Biochemist: Which surface does this minibinder cover? The target is a nuclear transport factor 2 family protein from a Chloroflexota bacterium.

Target: MAISTEDRMAIMDLLSRYNHAIDGGDTEAWLDCFTEDAVYEFPPDRRWEGIEQLREVAESRAANPDQPASRHWLNNVLIEGDDQEARVTSYVMLLRLSDCPRINHTGMYRHTLRKVDGAWKFAHRRMDQDR

Starting binder: SDDDVDEDEVLGHAEIKRRLKKLLREAAETGGSEEVVERMRKLARNIIKNQPNLLPVTDEELAAMSNDEVIELVRSLVSKIEFIQNL

Predicted complex (target, then binder):
Amino acid sequence: MAISTEDRMAIMDLLSRYNHAIDGGDTEAWLDCFTEDAVYEFPPDRRWEGIEQLREVAESRAANPDQPASRHWLNNVLIEGDDQEARVTSYVMLLRLSDCPRINHTGMYRHTLRKVDGAWKFAHRRMDQDR
Amino acid sequence: SDDDVDEDEVLGHAEIKRRLKKLLREAAETGGSEEVVERMRKLARNIIKNQPNLLPVTDEELAAMSNDEVIELVRSLVSKIEFIQNL
Repeated sequence: MAISTEDRMAIMDLLSRYNHAIDGGDTEAWLDCFTEDAVYEFPPDRRWEGIEQLREVAESRAANPDQPASRHWLNNVLIEGDDQEARVTSYVMLLRLSDCPRINHTGMYRHTLRKVDGAWKFAHRRMDQDR
Repeated sequence: SDDDVDEDEVLGHAEIKRRLKKLLREAAETGGSEEVVERMRKLARNIIKNQPNLLPVTDEELAAMSNDEVIELVRSLVSKIEFIQNL
């Protein structure tokens, strides 16, 4: 089935919920964005597989006494696929919020999303950070 | 020294990364000398104790690692911290 307007809106909401969760330090809301078997890829050689590994990473981040504040800004979102699986690309700008907001880095996200029990989730997330 | 750490001290991720990168450079310069690797083990023990989610390794597992395995653990930890910084 073709991807509906409702599915496109739900996918945009998922992208926003991810960024609100990670920038707000909400580990469980962040983990809820992923499938059980999700892969998070950070080239050239870092890869985290499955919800157990993602939980460990998120909990270590939450335990960091000096975690700096950030804002993920996404735009230029392209959505392709059907009502069960979608491929999403977007631009990201990460702002670091210290004395004043500054651009920490830019990059491209490349996602595979899957609908699980009626909710869209990340099955594969790849961050290609600009140099 | 830069890499002295109290048993109960909780270091920030940026400080851990700086210290581990320095130790990795020293290991490369010294061919992985016993002294440099022991300093890696000391820092790793602090992290295991105070931040187990960052380094989910038991004290027994760390003690059983060879010097080369400790160096690889440190490389992996630096990469993990960089991933966490860029989530």

Structural biologist: It covers a largely aromatic pocket, lined by the target's Tyr18, Trp30, Tyr40 and Phe42, and a more polar stretch from Glu56 to Gln67. The binder's fourth helix and C-terminus occupy the pocket, while its first helix and two loops meet the polar stretch. All structures and binding outcomes here are computed, not measured.

Biochemist: The first trial is Q51Y+L54F+L87F. What do those binder residues touch?

Structural biologist: Gln51 grazes the target's Pro65, Leu54 rests on its Ser60, and the terminal Leu87 sits against its Ile22, Trp30 and Tyr40. The variant underperforms in silico, with no reliable placement on the target. Three larger rings may crowd the interface, but none can be singled out.

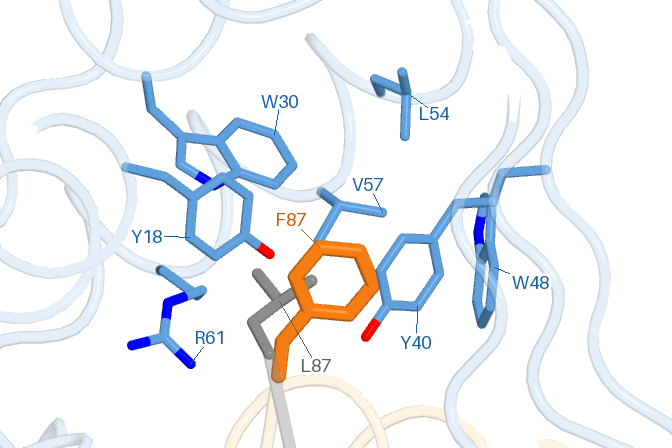
L87F near target Tyr18, Trp30 and Tyr40, with the old side chain gray, the new one orange and target residues blue. Here and below, any dashes link polar atoms that lie close in one sampled model; the description keeps to bonds found in a majority of the models.

Biochemist: What about N86I, in the fourth helix?

Structural biologist: Asn86 lies against the target's Phe42 and His105 and hydrogen-bonds to its Gln129. The edit brings a large predicted gain and is carried forward. Isoleucine gives up the hydrogen bond, keeps both ring contacts and adds target Leu94. This mostly nonpolar spot probably suits a hydrocarbon better than an amide that must shed its water.

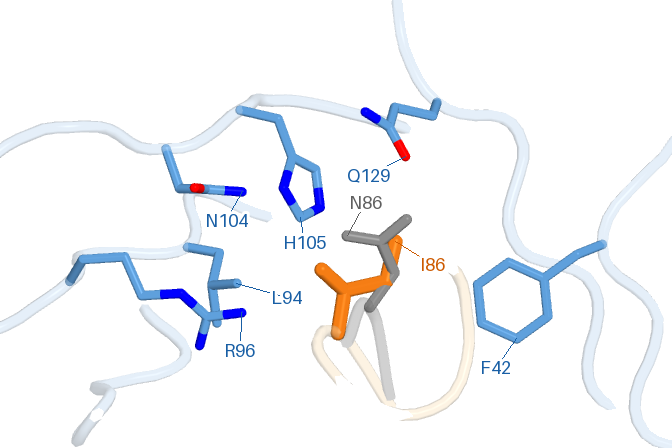
N86I with target Phe42, Leu94, His105 and Gln129.

Biochemist: And L54V, at the loop residue resting on target Ser60?

Structural biologist: Predicted affinity falls sharply. Valine hardly reaches Ser60, binder Asn53 loses target Glu59 and Ser60, and binder Val10 loses target Pro65. Leucine's length may help seat this whole flank.

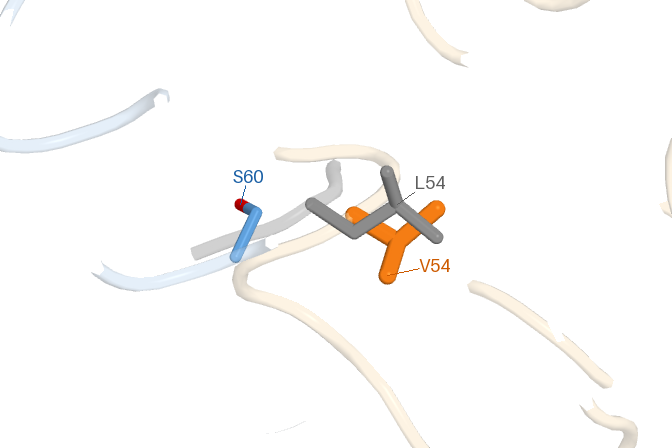
L54V beside target Ser60.

Biochemist: How does V10A+A14V+P56V fare?

Structural biologist: The binder's loop residues Val10 and Pro56 touch target Pro65 and Glu56 respectively, and its first-helix Ala14 brushes target Asp66. The result is inferior by the score. Val14 now meets Asp66 and Val56 keeps Glu56, but Ala10 has no lasting contact and binder Leu54 leaves Ser60. Those lost contacts may outweigh the new ones.

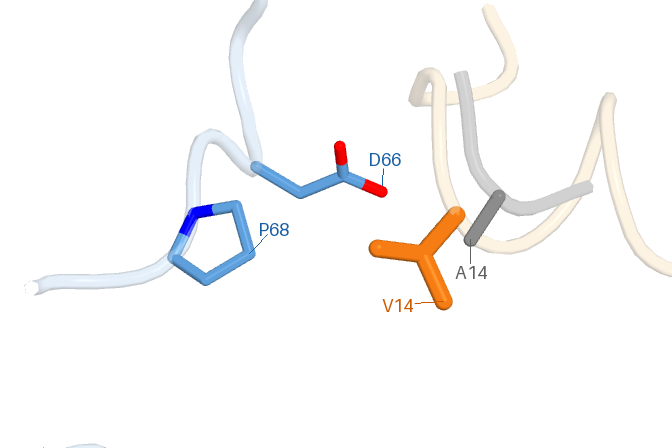
A14V near target Asp66 and Pro68.

Biochemist: Next is V10I+L54S, where the old residues touch target Pro65 and Ser60.

Structural biologist: That is a large predicted loss, and the complex cannot be modelled with confidence. A short, polar serine failing to replace leucine would fit the L54V result, though Ile10 may contribute.

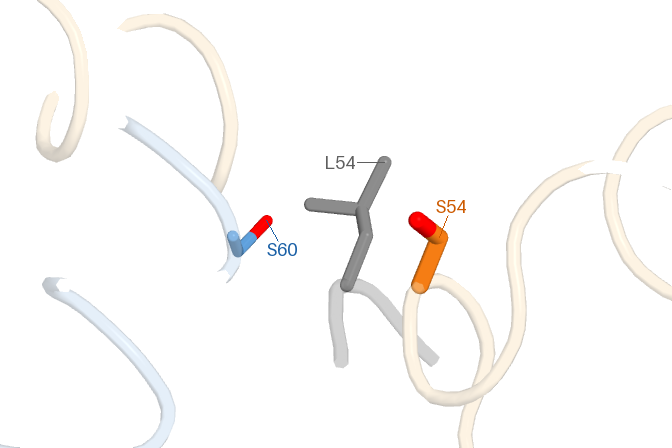
L54S beside target Ser60.

Biochemist: What does E82K+Q85E do in the fourth helix?

Structural biologist: Glu82 has no consistent partner, and Gln85 makes a backbone hydrogen bond with target Arg96. Predicted affinity increases, and both edits are kept. Glu85 retains that bond, Lys82 skims target Phe42, and binder Lys80 and Phe83 regain target Trp48 and Tyr40 respectively. An acid near Arg96 could be favorable, but no salt bridge appears and neither edit is tested alone.

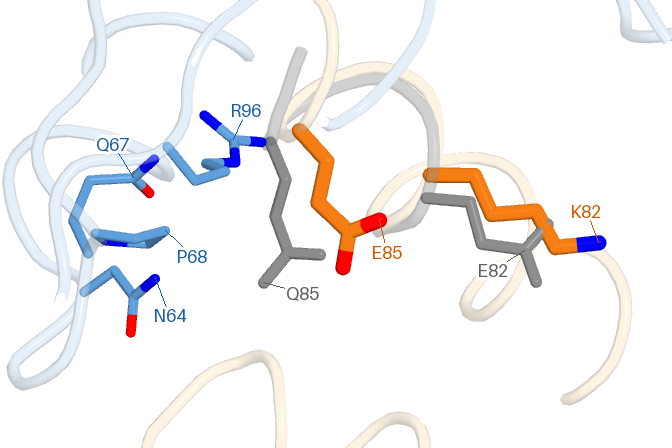
E82K+Q85E, with target Asn64, Gln67 and Arg96.

Biochemist: And A14R+S79K+I84D?

Structural biologist: Ala14 is making no regular contact, while in the fourth helix Ser79 meets target Asp45 and Ile84 leans on target Arg61. The variant underperforms badly in silico and finds no dependable binding position. Aspartate might seem to suit an arginine, but it removes nonpolar surface and could be costly to bury. The other two new charges may also matter.

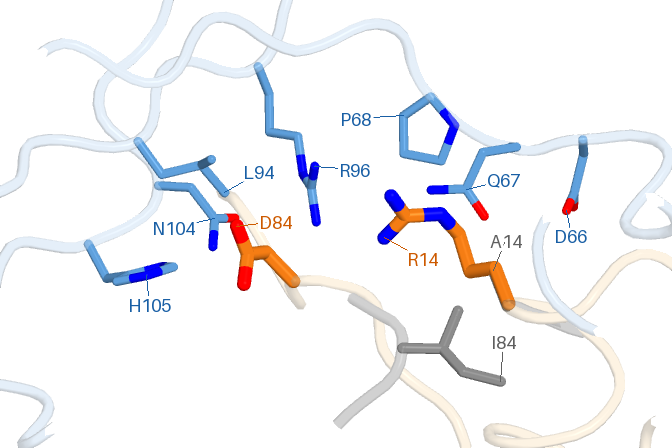
I84D and A14R laid onto the earlier design's pose, with target Asp66, Gln67 and Arg96.

Biochemist: What happens in the pocket with I86V+L87F?

Structural biologist: Ile86 now touches the target's Tyr40, Phe42, His105 and Met127. Leu87 meets its Ile22, Trp30 and Tyr40, with backbone hydrogen bonds to its Tyr18 and His72. Predicted affinity decreases steeply. Phe87 keeps those contacts and adds target Val57 and Arg61, while Val86 loses Tyr40 and Met127 but picks up Leu94 and a backbone bond to His72. Touching more residues need not mean fitting better.

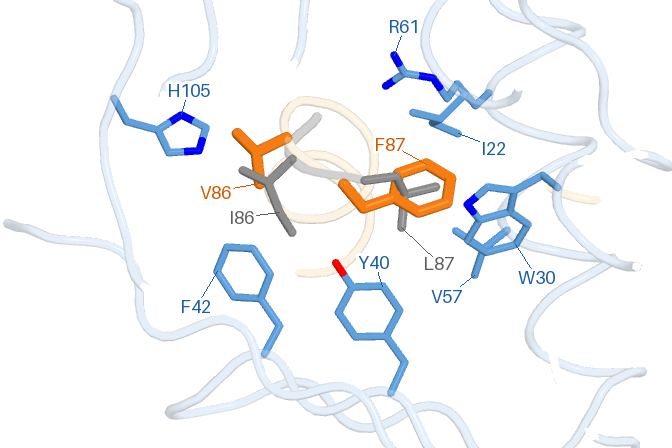
I86V+L87F among target Ile22, Trp30, Tyr40, Phe42 and His105.

Biochemist: And I86V alone, starting from those same contacts?

Structural biologist: It gives a predicted loss, though a smaller one. Valine keeps target Phe42 and His105 but not Tyr40 or Met127, so isoleucine's extra carbon seems to fill useful space. The comparison also suggests that Phe87 adds a penalty, at least beside Val86.

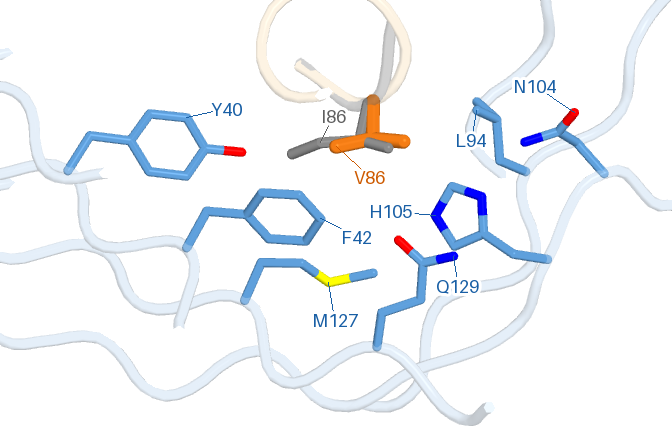
I86V with target Tyr40, Phe42, His105 and Met127.

Biochemist: What about N53V+P56K+N67D?

Structural biologist: In the loop, Asn53 touches target Glu59 and makes a backbone hydrogen bond with Ser60, and Pro56 lies against target Glu56. The binder's Asn67, in the fourth helix, has no stable partner. Predicted affinity is essentially unchanged, so the edits are not kept. Val53 keeps its predecessor's contacts and also nestles against Ser60, Lys56 meets Glu56 without a salt bridge, and Asp67 remains unengaged.

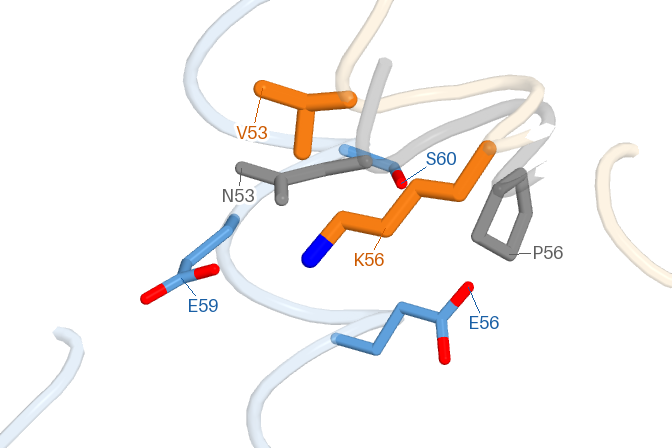
N53V and P56K facing target Glu56, Glu59 and Ser60.

Biochemist: How does A14Y+E85M+I86N compare?

Structural biologist: Ala14 is free of steady contacts, Glu85 has its backbone bond with target Arg96, and Ile86 sits between target Phe42 and His105. This is far inferior by the score, with no trustworthy complex. Restoring Asn86 undoes an edit that helped by itself, making it the likeliest cause, though the other two may contribute.

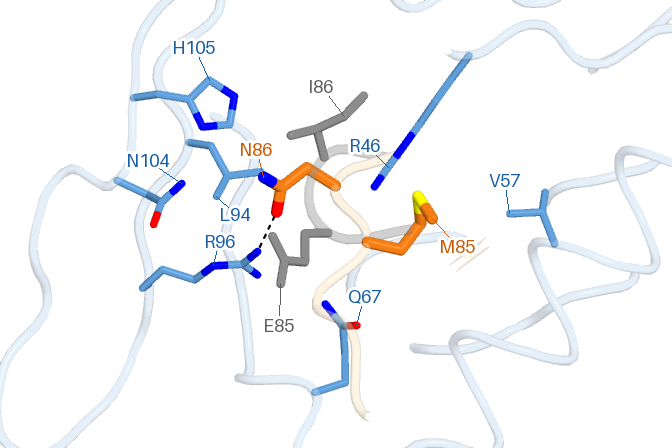
I86N and E85M with target Leu94, Arg96 and His105.

Biochemist: What does N53V do alone, at the residue facing target Glu59 and Ser60?

Structural biologist: Predicted affinity falls a long way. Yet valine touches both residues and keeps the backbone bond, just as it does alongside P56K+N67D. The contacts do not explain the difference.

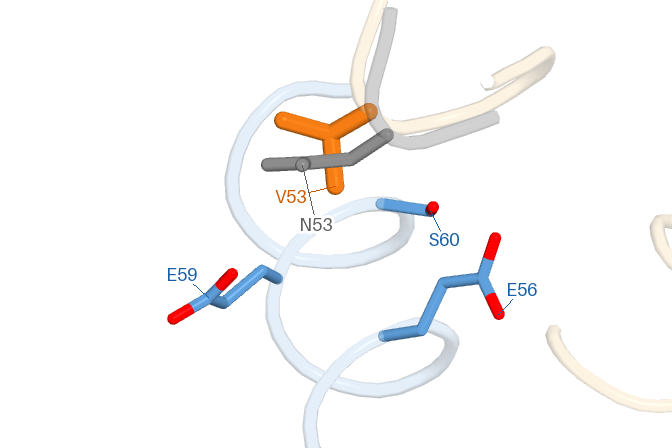
N53V with target Glu56, Glu59 and Ser60.

Biochemist: And H13E+S79K?

Structural biologist: His13, in the first helix, touches target Ser60 and Asn64 and makes a backbone hydrogen bond with the latter. Ser79 meets target Asp45. The pair brings a large predicted loss and an uncertain placement. Glutamate may be repelled by this acidic stretch, or lysine may be too long for position 79. Both variants carrying S79K fare badly, but it is never isolated.

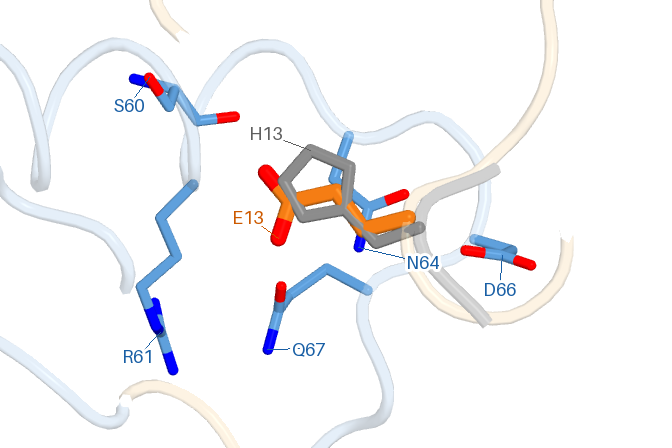
H13E laid onto the earlier design's pose, near target Ser60, Asn64 and Asp66.

Biochemist: What comes of N46Q+N53V+K82N?

Structural biologist: Asn46, in the second helix, has no persistent contact, Asn53 faces target Glu59 and Ser60, and Lys82 skims target Phe42. The variant outperforms the best design so far in silico, and all three edits are carried forward. Their own contacts hardly change, but binder Lys80 gains a hydrogen bond to Ser60. Since N53V alone is unfavorable, the benefit presumably involves one or both companions, perhaps indirectly.

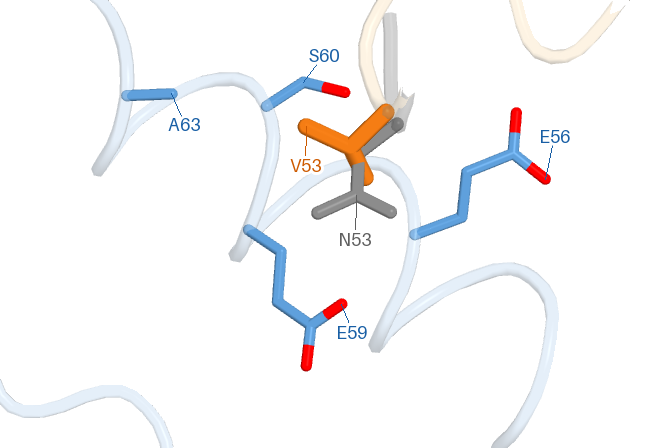
N53V near target Glu59, Ser60 and Ala63.

Biochemist: What about L54F by itself, replacing the leucine on target Ser60?

Structural biologist: Predicted affinity decreases sharply, and the binder shifts. Phe54 only brushes Ser60, binder Val53 trades Glu59 and its Ser60 bond for target Val57, and binder Val10 leaves Pro65. With smaller residues also faring badly, the position seems to need leucine's particular size and shape.

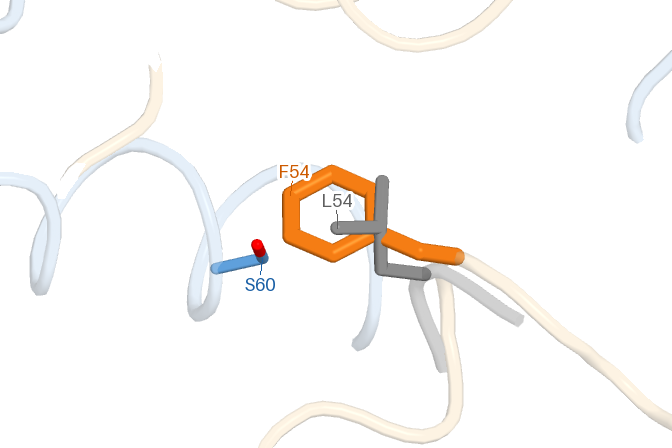
L54F beside target Ser60, with the old binder laid onto the new pose.

Biochemist: And F83Y, in the fourth helix?

Structural biologist: Phe83 is nested among the target's Tyr40, Phe42, Trp48 and Val57. Adding the hydroxyl causes a large predicted loss. Tyr83 hydrogen-bonds to target Asp45 and touches Arg46, but loses Tyr40 and Val57, while binder Ser79 loses Asp45. The polar group probably draws the ring out of its hydrophobic seat.

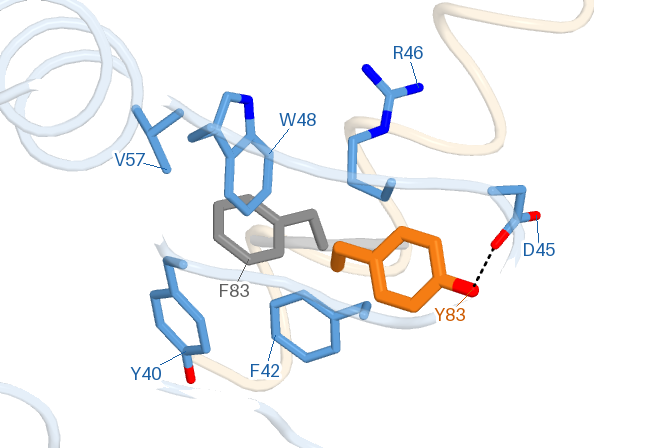
F83Y among target Tyr40, Phe42, Asp45, Trp48 and Val57.

Biochemist: Which design is best overall?

Structural biologist: It carries N46Q+N53V+E82N+Q85E+N86I relative to the start. It is far superior to the start by the score, and its interface is modelled with confidence.

Final binder: SDDDVDEDEVLGHAEIKRRLKKLLREAAETGGSEEVVERMRKLARQIIKNQPVLLPVTDEELAAMSNDEVIELVRSLVSKINFIEIL

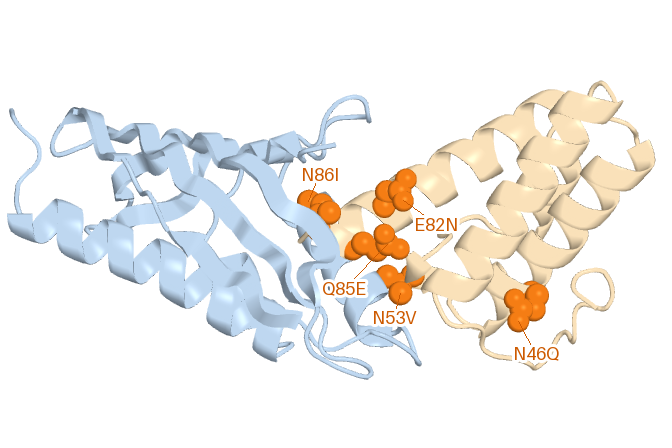
The final complex, with the target pale blue, the binder pale orange and side chains that differ from the start as orange spheres.

Biochemist: So what does this target want from a binder?

Structural biologist: The predictions favor closely fitted hydrophobic side chains in the pocket. That means binder Phe83 against target Tyr40, Phe42, Trp48 and Val57; Ile86 against Tyr40, Phe42, His105 and Met127; and Leu87 against Ile22, Trp30, Tyr40 and Val57. Outside it, they favor Leu54 on target Ser60.

Support comes from binder Val10 on target Pro65, His13 on Asn64, Ser79 on Asp45, Ile84 on Arg61 and Glu85 at Arg96, plus a salt bridge from Lys80 to Glu56. None of these is tested alone, and Val53 is tolerated only alongside other edits.

The predictions disfavor a hydroxyl on the ring at 83, a shorter or polar residue at 86, and valine or phenylalanine at 54. Less certainly, they also disfavor phenylalanine at 87, serine at 54 and new charges at 13, 79 and 84.